Fitting a nanobody to an SCP2 domain-containing protein

This site asks a binder to cover exposed leucine, methionine and isoleucine side chains while also accommodating a polar strand and loop, whose backbone groups lose their water on burial. The target is an SCP2 domain-containing protein from Bacillales, and the binder is a nanobody. Every structure and binding effect here is computed rather than measured.

Target sequence: MVKTIKEYSLADLMERIEEIFNANPGPLRGFEAVVQYDVYGEDKGTYQHTFKDGKLTIIKGVETTPHCTMQLSYDNFKKFVLGKQSGTMALLTGKVRVVGNISIGLKIESILRRYNIREPF

Starting nanobody: QVQLVESGGGMVQPGGSLRLSCAASGFIFSEDLLGWVRRAPGKGPEWVSSILHDGGITLYADSVKGRFTISRDNAKNTLYLQMNSLKPEDTALYYCAKIAATKNVNFSDWGQGTQVTVSS

In silico complex, binder last:
């Protein structure tokens, strides 16, 4: 039932996130924001996640002014998405930096916990 | 400027309850992230719970889910942690923390902590 994505590149993981969210869009209902991820490290890139009309659209690059930007390594991005590291502790320990609306960051974490993205490392 | 003062710690037997308070002053930001972090003897900090400043979303570490409840009182600008069914492994210094995203840095503010000791 659950598929592992342990060997995904950053681009593959972004594509997988978009697929999972849009296949079960209920948790996205009523949520509107643009969230930017500035990912660095072994795999890197800047991506914008646009939540609108109950749908997630992911693009590589910067097209609009984001409401919230998360700056983190790819390893920490994977941990955050998989629910293996709380956003609060990552902020307190310097593993992630947030620019803009931090409340949107917590909402994203809450939404992520409602999806079955998890896999073994 | 920003001050966080924890209280309500103490000694309690396993299975007991405590309610921690964190009095905040010097800020009223509806977008700030508030939370509780604990440090057990000889251990690094461990995240316990988070709440949006407006109370709309709460998150809990798996180790405390179902036993602890985070809340706030807007009239008193106070954060709470209700701790039920306490276990010896909950023994720690508990800190209230505030994190804000501002123009160019994330700020975190901590209280001095309040000690919780759970033992027979």
């Amino acid at each position: 039932m659950v598929k592992t994505i342990k060997e995904y590149s950053l681009a593959d993981l972004m594509e997988r996130i978009e697929e999972i969210f849009n296949a079960n869009p209920g948790p996205l209902r009523g949520f509107e924001a643009v969230v930017q991820y500035d990912v660095y490290g072994e795999d890197k890139g800047t991506y914008q996640h646009t939540f609108k009309d109950g749908k997630l659209t992911i693009i590589k690059g910067v097209e609009t002014t984001p409401h919230c930007t998360m700056q983190l390594s790819y390893d920490n991005f994977k941990k955050f998405v998989l629910g293996k590291q709380s956003g609060t502790m990552a902020l307190l320990t310097g593993k992630v930096r947030v620019v803009g609306n931090i409340s949107i960051g917590l909402k994203i974490e809450s939404i992520l916990r409602r999806y079955n993205i998890r896999e073994p490392f | 400027q920003v001050q966080l003062v924890e209280s309500g710690g103490g000694m309690v037997q396993p299975g007991g309850s405590l309610r921690l308070s964190c009095a905040a002053s010097g800020f009223i930001f509806s977008e700030d992230l508030l939370g509780w972090v604990r440090r057990a003897p000889g251990k690094g900090p461990e995240w316990v719970s988070s709440i949006l400043h407006d109370g709309g979303i709460t998150l809990y570490a798996d180790s405390v889910k179902g036993r602890f409840t985070i809340s706030r009182d807007n009239a008193k600008n106070t954060l709470y942690l209700q701790m039920n069914s306490l276990k010896p492994e909950d023994t720690a210094l508990y800190y209230c923390a505030k994190i804000a995203a501002t123009k160019n840095v994330n700020f975190s503010d901590w209280g001095q902590g309040t000690q919780v000791t759970v033992s027979s």

Numbering is sequential along each chain, with no antibody scheme. All mutations are in the binder, and each variant is compared with the reference, the best design so far.

1. Together, p.Ile57Gln and p.Ala101Trp are predicted to weaken binding greatly. In the reference, CDR2 Ile57 lies against target Leu106, Lys107 and Ser110, while CDR3 Ala101 meets target Val98 and Ile102. The variant cannot be placed reliably. Lost hydrophobic contact and crowding by the indole are both plausible causes, and the starting design remains the reference.

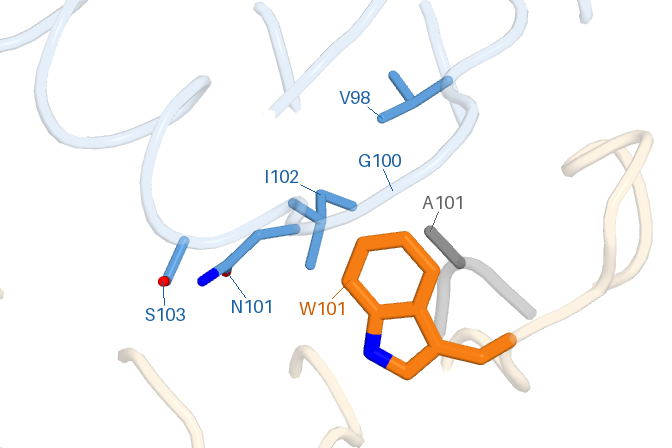
The p.Ala101Trp site, with the old side chain gray, the new one orange and target residues, including Val98 and Ile102, blue. In every panel, a dashed line is a polar contact in that particular model; the discussion ignores those that don't recur across predictions.

2. The CDR2 mutation p.Leu52Thr is predicted to improve binding. Leucine touches target Ser103, Leu106 and Lys107. Threonine keeps the first two, and binder Ser50 now reaches target Leu106, suggesting that a shorter side chain lets CDR2 settle against this helix. This variant becomes the reference.

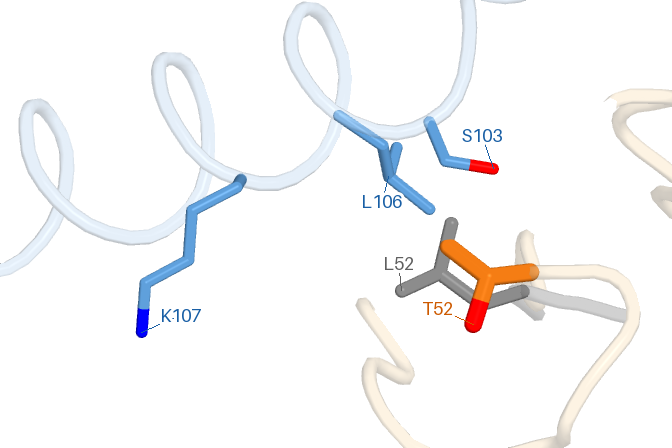
Mutation p.Leu52Thr beside target Ser103, Leu106 and Lys107.

3. With p.Thr52Asn, predicted binding is essentially unchanged. Asparagine only grazes target Ser103 and Leu106, where threonine makes firmer contact, so modest size may matter more here than close packing. Thr52 stays.

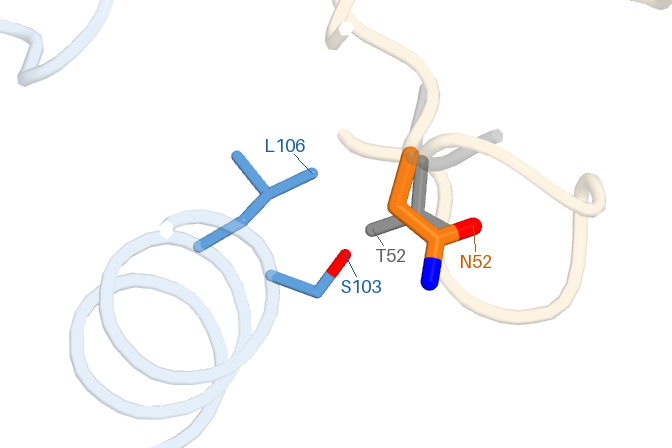
Mutation p.Thr52Asn beside target Ser103 and Leu106.

4. In CDR1, p.Glu31Asn is expected to enhance affinity. Glutamate brushes target Asn101, Ile102 and Ser103, and asparagine sits just as lightly by target Gly100, Asn101 and Ile102. These contacts do not explain the gain, though a neutral amide may be easier to desolvate than a carboxylate. Asn31 is carried forward.

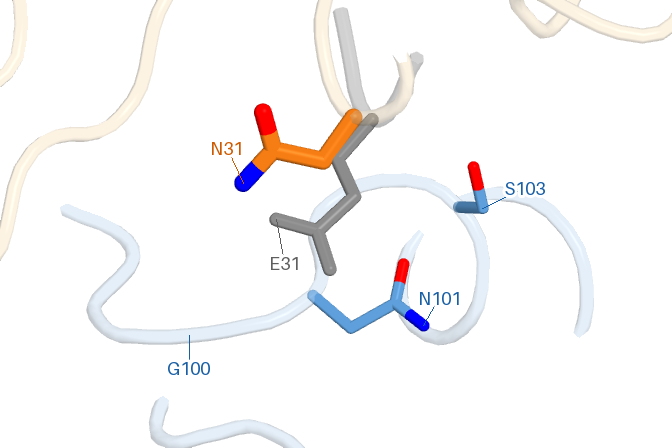
Mutation p.Glu31Asn near target Gly100, Asn101 and Ser103.

5. The p.Ala101Gly variant is inferior by the score and is set aside. Alanine rests on target Ile102, whereas glycine makes a backbone hydrogen bond with target Val98. That bond apparently does not repay the missing methyl group and the added flexibility in CDR3.

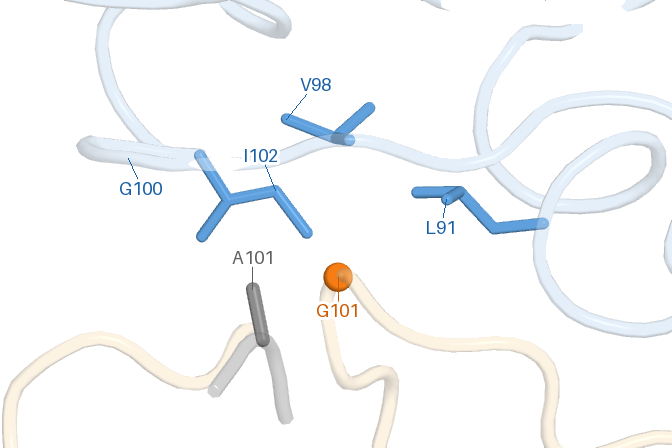
Mutation p.Ala101Gly with target Leu91, Val98, Gly100 and Ile102.

6. Combining p.Ile28Thr with p.Ile99Tyr is predicted to impair binding severely, so neither is kept. CDR1 Ile28 has no stable contact with the target, but CDR3 Ile99 nestles among target Thr88, Leu91 and Leu92. Suspicion falls on the bulky tyrosine, although the mutations are not separated and the variant has no dependable modelled pose.

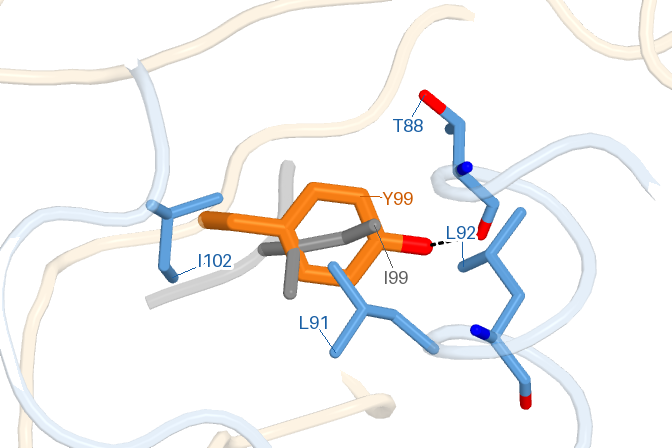
Mutation p.Ile99Tyr among target Thr88, Leu91, Leu92 and Ile102.

7. The CDR3 mutation p.Asn106Asp is expected to reduce affinity sharply. Asparagine lies along target Arg97 and Val98 and hydrogen bonds to the latter's backbone. Aspartate holds no lasting contact, and the bond from the backbone of binder Tyr60 to target Arg113 also goes, despite some new packing elsewhere. The two side chains are similar in shape, which points to the lost amide donor or the added charge. Asn106 stays.

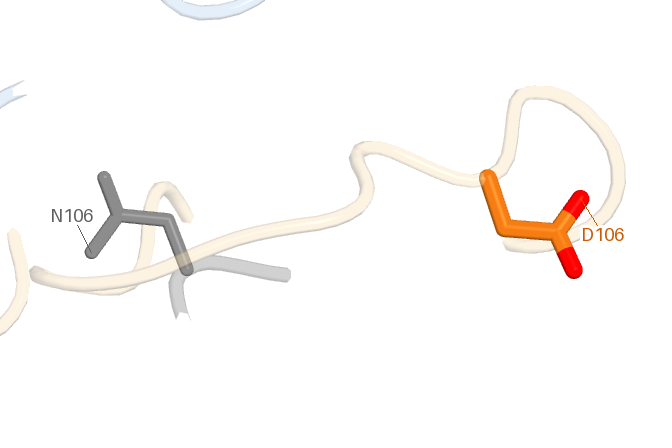
Mutation p.Asn106Asp, with the old binder laid onto the new pose and no target residue near enough to draw.

8. The pair p.Ser50Met and p.Ala97Phe is far inferior by the score. In the reference, CDR2 Ser50 hydrogen bonds to target Thr88 and touches target Leu106, while CDR3 Ala97 meets target Leu92. No trustworthy pose emerges for the variant. Methionine removes the hydroxyl, and either larger side chain could hold the surfaces apart. Both are dropped.

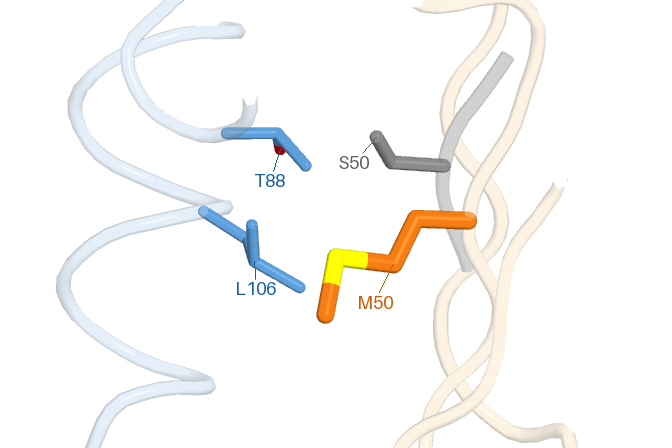
Mutation p.Ser50Met beside target Thr88 and Leu106.

9. Together, p.Thr58Ile and p.Val105Gly are predicted to boost binding. CDR2 position 58 has no persistent target contact before or after. In CDR3, valine skims target Arg97, and glycine skims target Arg97, Val98 and Val99. Elsewhere, binder Asn31 gains contact with target Asn101 and a backbone hydrogen bond with target Ser103, and binder Ile99 reaches target Ile102. Glycine may help the loop follow the strand, but neither mutation can be credited alone. Both enter the reference.

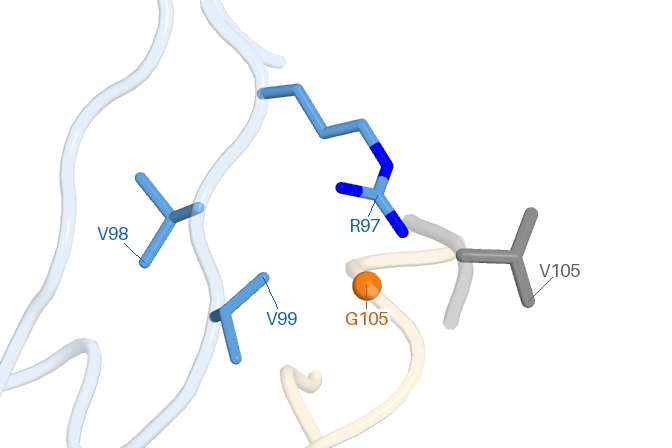
Mutation p.Val105Gly along target Arg97, Val98 and Val99.

10. The mutation p.Asn106Leu is predicted to diminish binding greatly and is discarded. Asparagine bonds to the backbone of target Val98 through both its main chain and its side chain. Leucine instead contacts target Leu91, while binder Asn31 and Asn104 lose their hydrogen bonds to target Ser103 and Arg97, respectively. With the aspartate result, this suggests that the strand needs a neutral hydrogen-bonding partner.

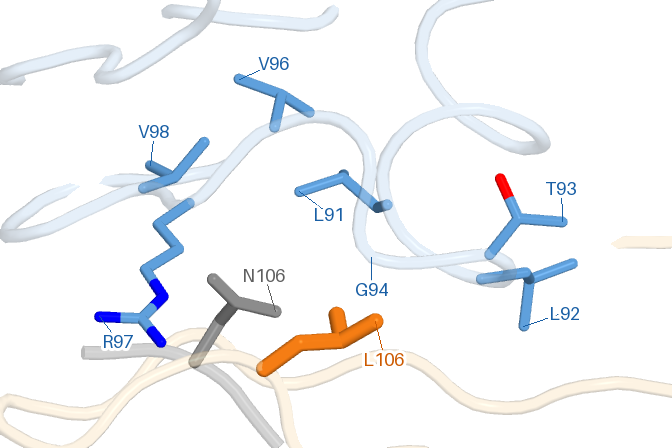
Mutation p.Asn106Leu with target residues including Leu91, Arg97 and Val98.

11. Pairing p.Ile99Tyr with p.Ala101Gly is expected to reduce affinity steeply. Isoleucine touches target Thr88, Leu91, Leu92 and Ile102, of which tyrosine keeps only Thr88. Glycine loosens alanine's hold on target Val98 and Ile102, and binder Asn106 loses its main-chain bond to target Val98. New contacts elsewhere suggest a shifted fit, to which either mutation could contribute. The reference stands.

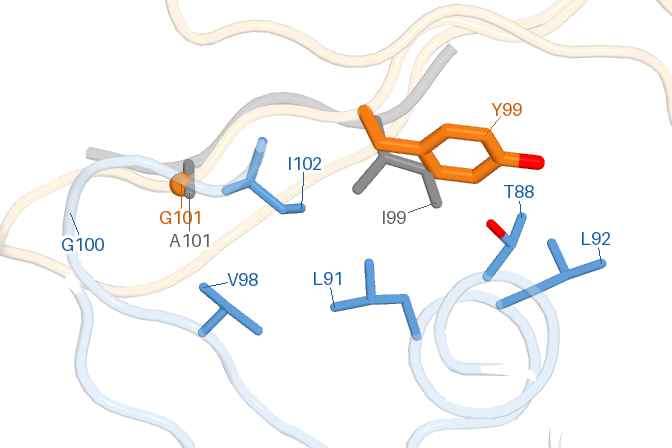
Mutations p.Ile99Tyr and p.Ala101Gly with target residues including Thr88, Leu92, Val98 and Ile102.

12. On its own, p.Ile99Thr is predicted to weaken binding drastically. Isoleucine's contacts with target Thr88, Leu91, Leu92 and Ile102 give way to an uncertain pose. Threonine is also beta-branched, but it is smaller and polar, so it probably covers this hydrophobic patch poorly. Ile99 is retained.

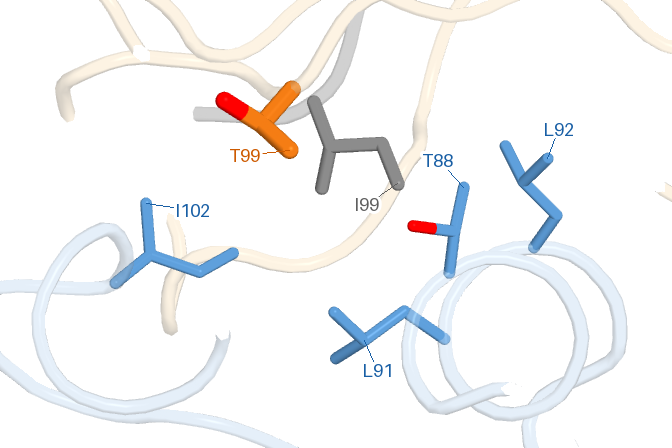
Mutation p.Ile99Thr, laid onto the earlier design's pose, with target Thr88, Leu91, Leu92 and Ile102.

13. By the score, p.Ala101Arg is greatly inferior. Arginine trades alanine's contacts with target Val98 and Ile102 for target Gly100. Binder Asn31 loses its hold on target Asn101 and Ser103, as does binder Ile99 on target Ile102. Since glycine also fares worse, the space seems suited to a methyl group, and Ala101 stays.

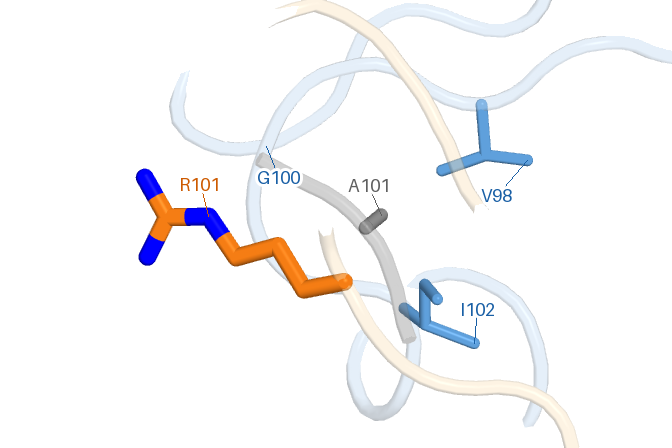
Mutation p.Ala101Arg beside target Val98, Gly100 and Ile102.

14. Introducing p.Ile99Trp with p.Asn106Trp is predicted to impair binding heavily. The indoles replace both the isoleucine on the patch around target Leu91 and the amide bonded to target Val98, and the complex cannot be modelled with confidence. Either change could be responsible, and neither is kept.

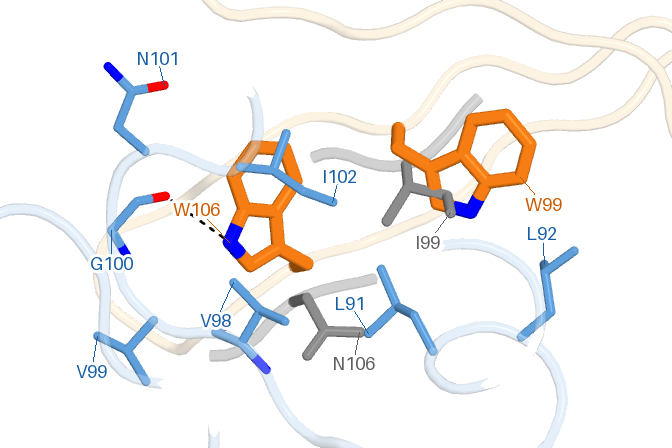
Mutations p.Asn106Trp and p.Ile99Trp with target residues including Leu91, Leu92, Val98 and Ile102.

15. The mutation p.Thr52Phe is expected to reduce affinity greatly. Phenylalanine keeps threonine's contact with target Ser103 and adds target Leu106. However, binder Ser50 loses that same leucine, and binder Asn31 loses target Asn101 and Ser103. Bulk here seems to prop the interface open, as leucine may also do. Thr52 stays.

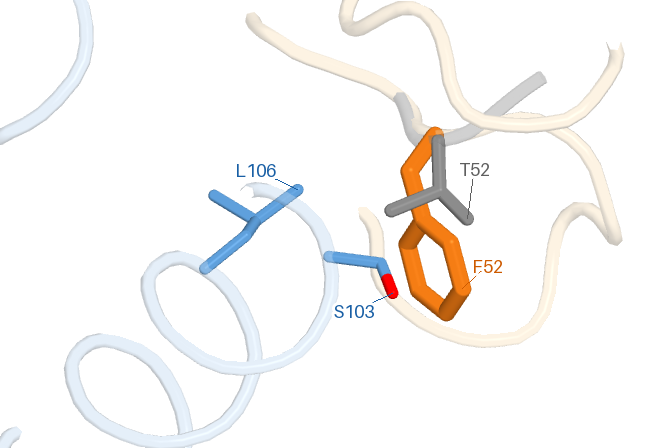
Mutation p.Thr52Phe beside target Ser103 and Leu106.

The best design overall is variant 9, which carries p.Glu31Asn, p.Leu52Thr, p.Thr58Ile and p.Val105Gly. Its interface is modelled with confidence, and it is predicted to bind far better than the start.

Final nanobody: QVQLVESGGGMVQPGGSLRLSCAASGFIFSNDLLGWVRRAPGKGPEWVSSITHDGGIILYADSVKGRFTISRDNAKNTLYLQMNSLKPEDTALYYCAKIAATKNGNFSDWGQGTQVTVSS

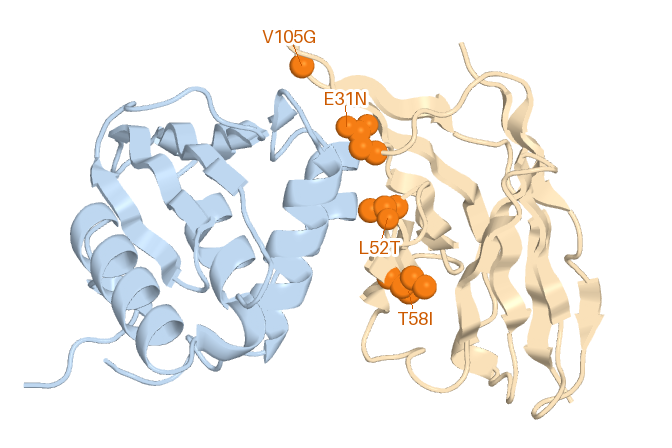
The whole final complex, with the target pale blue, the binder pale orange and side chains that differ from the start as orange spheres.

Against this target, the predictions favor close hydrophobic packing bordered by hydrogen bonds to the backbone. Binder position 99 suits an aliphatic side chain such as isoleucine, covering target Leu91, Leu92 and Ile102. Binder position 101 suits alanine, and position 106 suits asparagine, whose neutral amide bonds to target Val98. Around them, binder Val37, Trp47 and Trp110 cover target Met89 and Leu92, and binder Ser50 bonds to target Thr88.

The predictions also favor a compact threonine or asparagine at binder position 52, asparagine over glutamate at 31, and Ile58 with Gly105 as a pair. They disfavor bulk at 52, glycine or arginine at 101, threonine at 99, and aspartate or leucine at 106. Every variant that adds an aromatic ring is predicted to bind far worse, although only Phe52 is tested alone.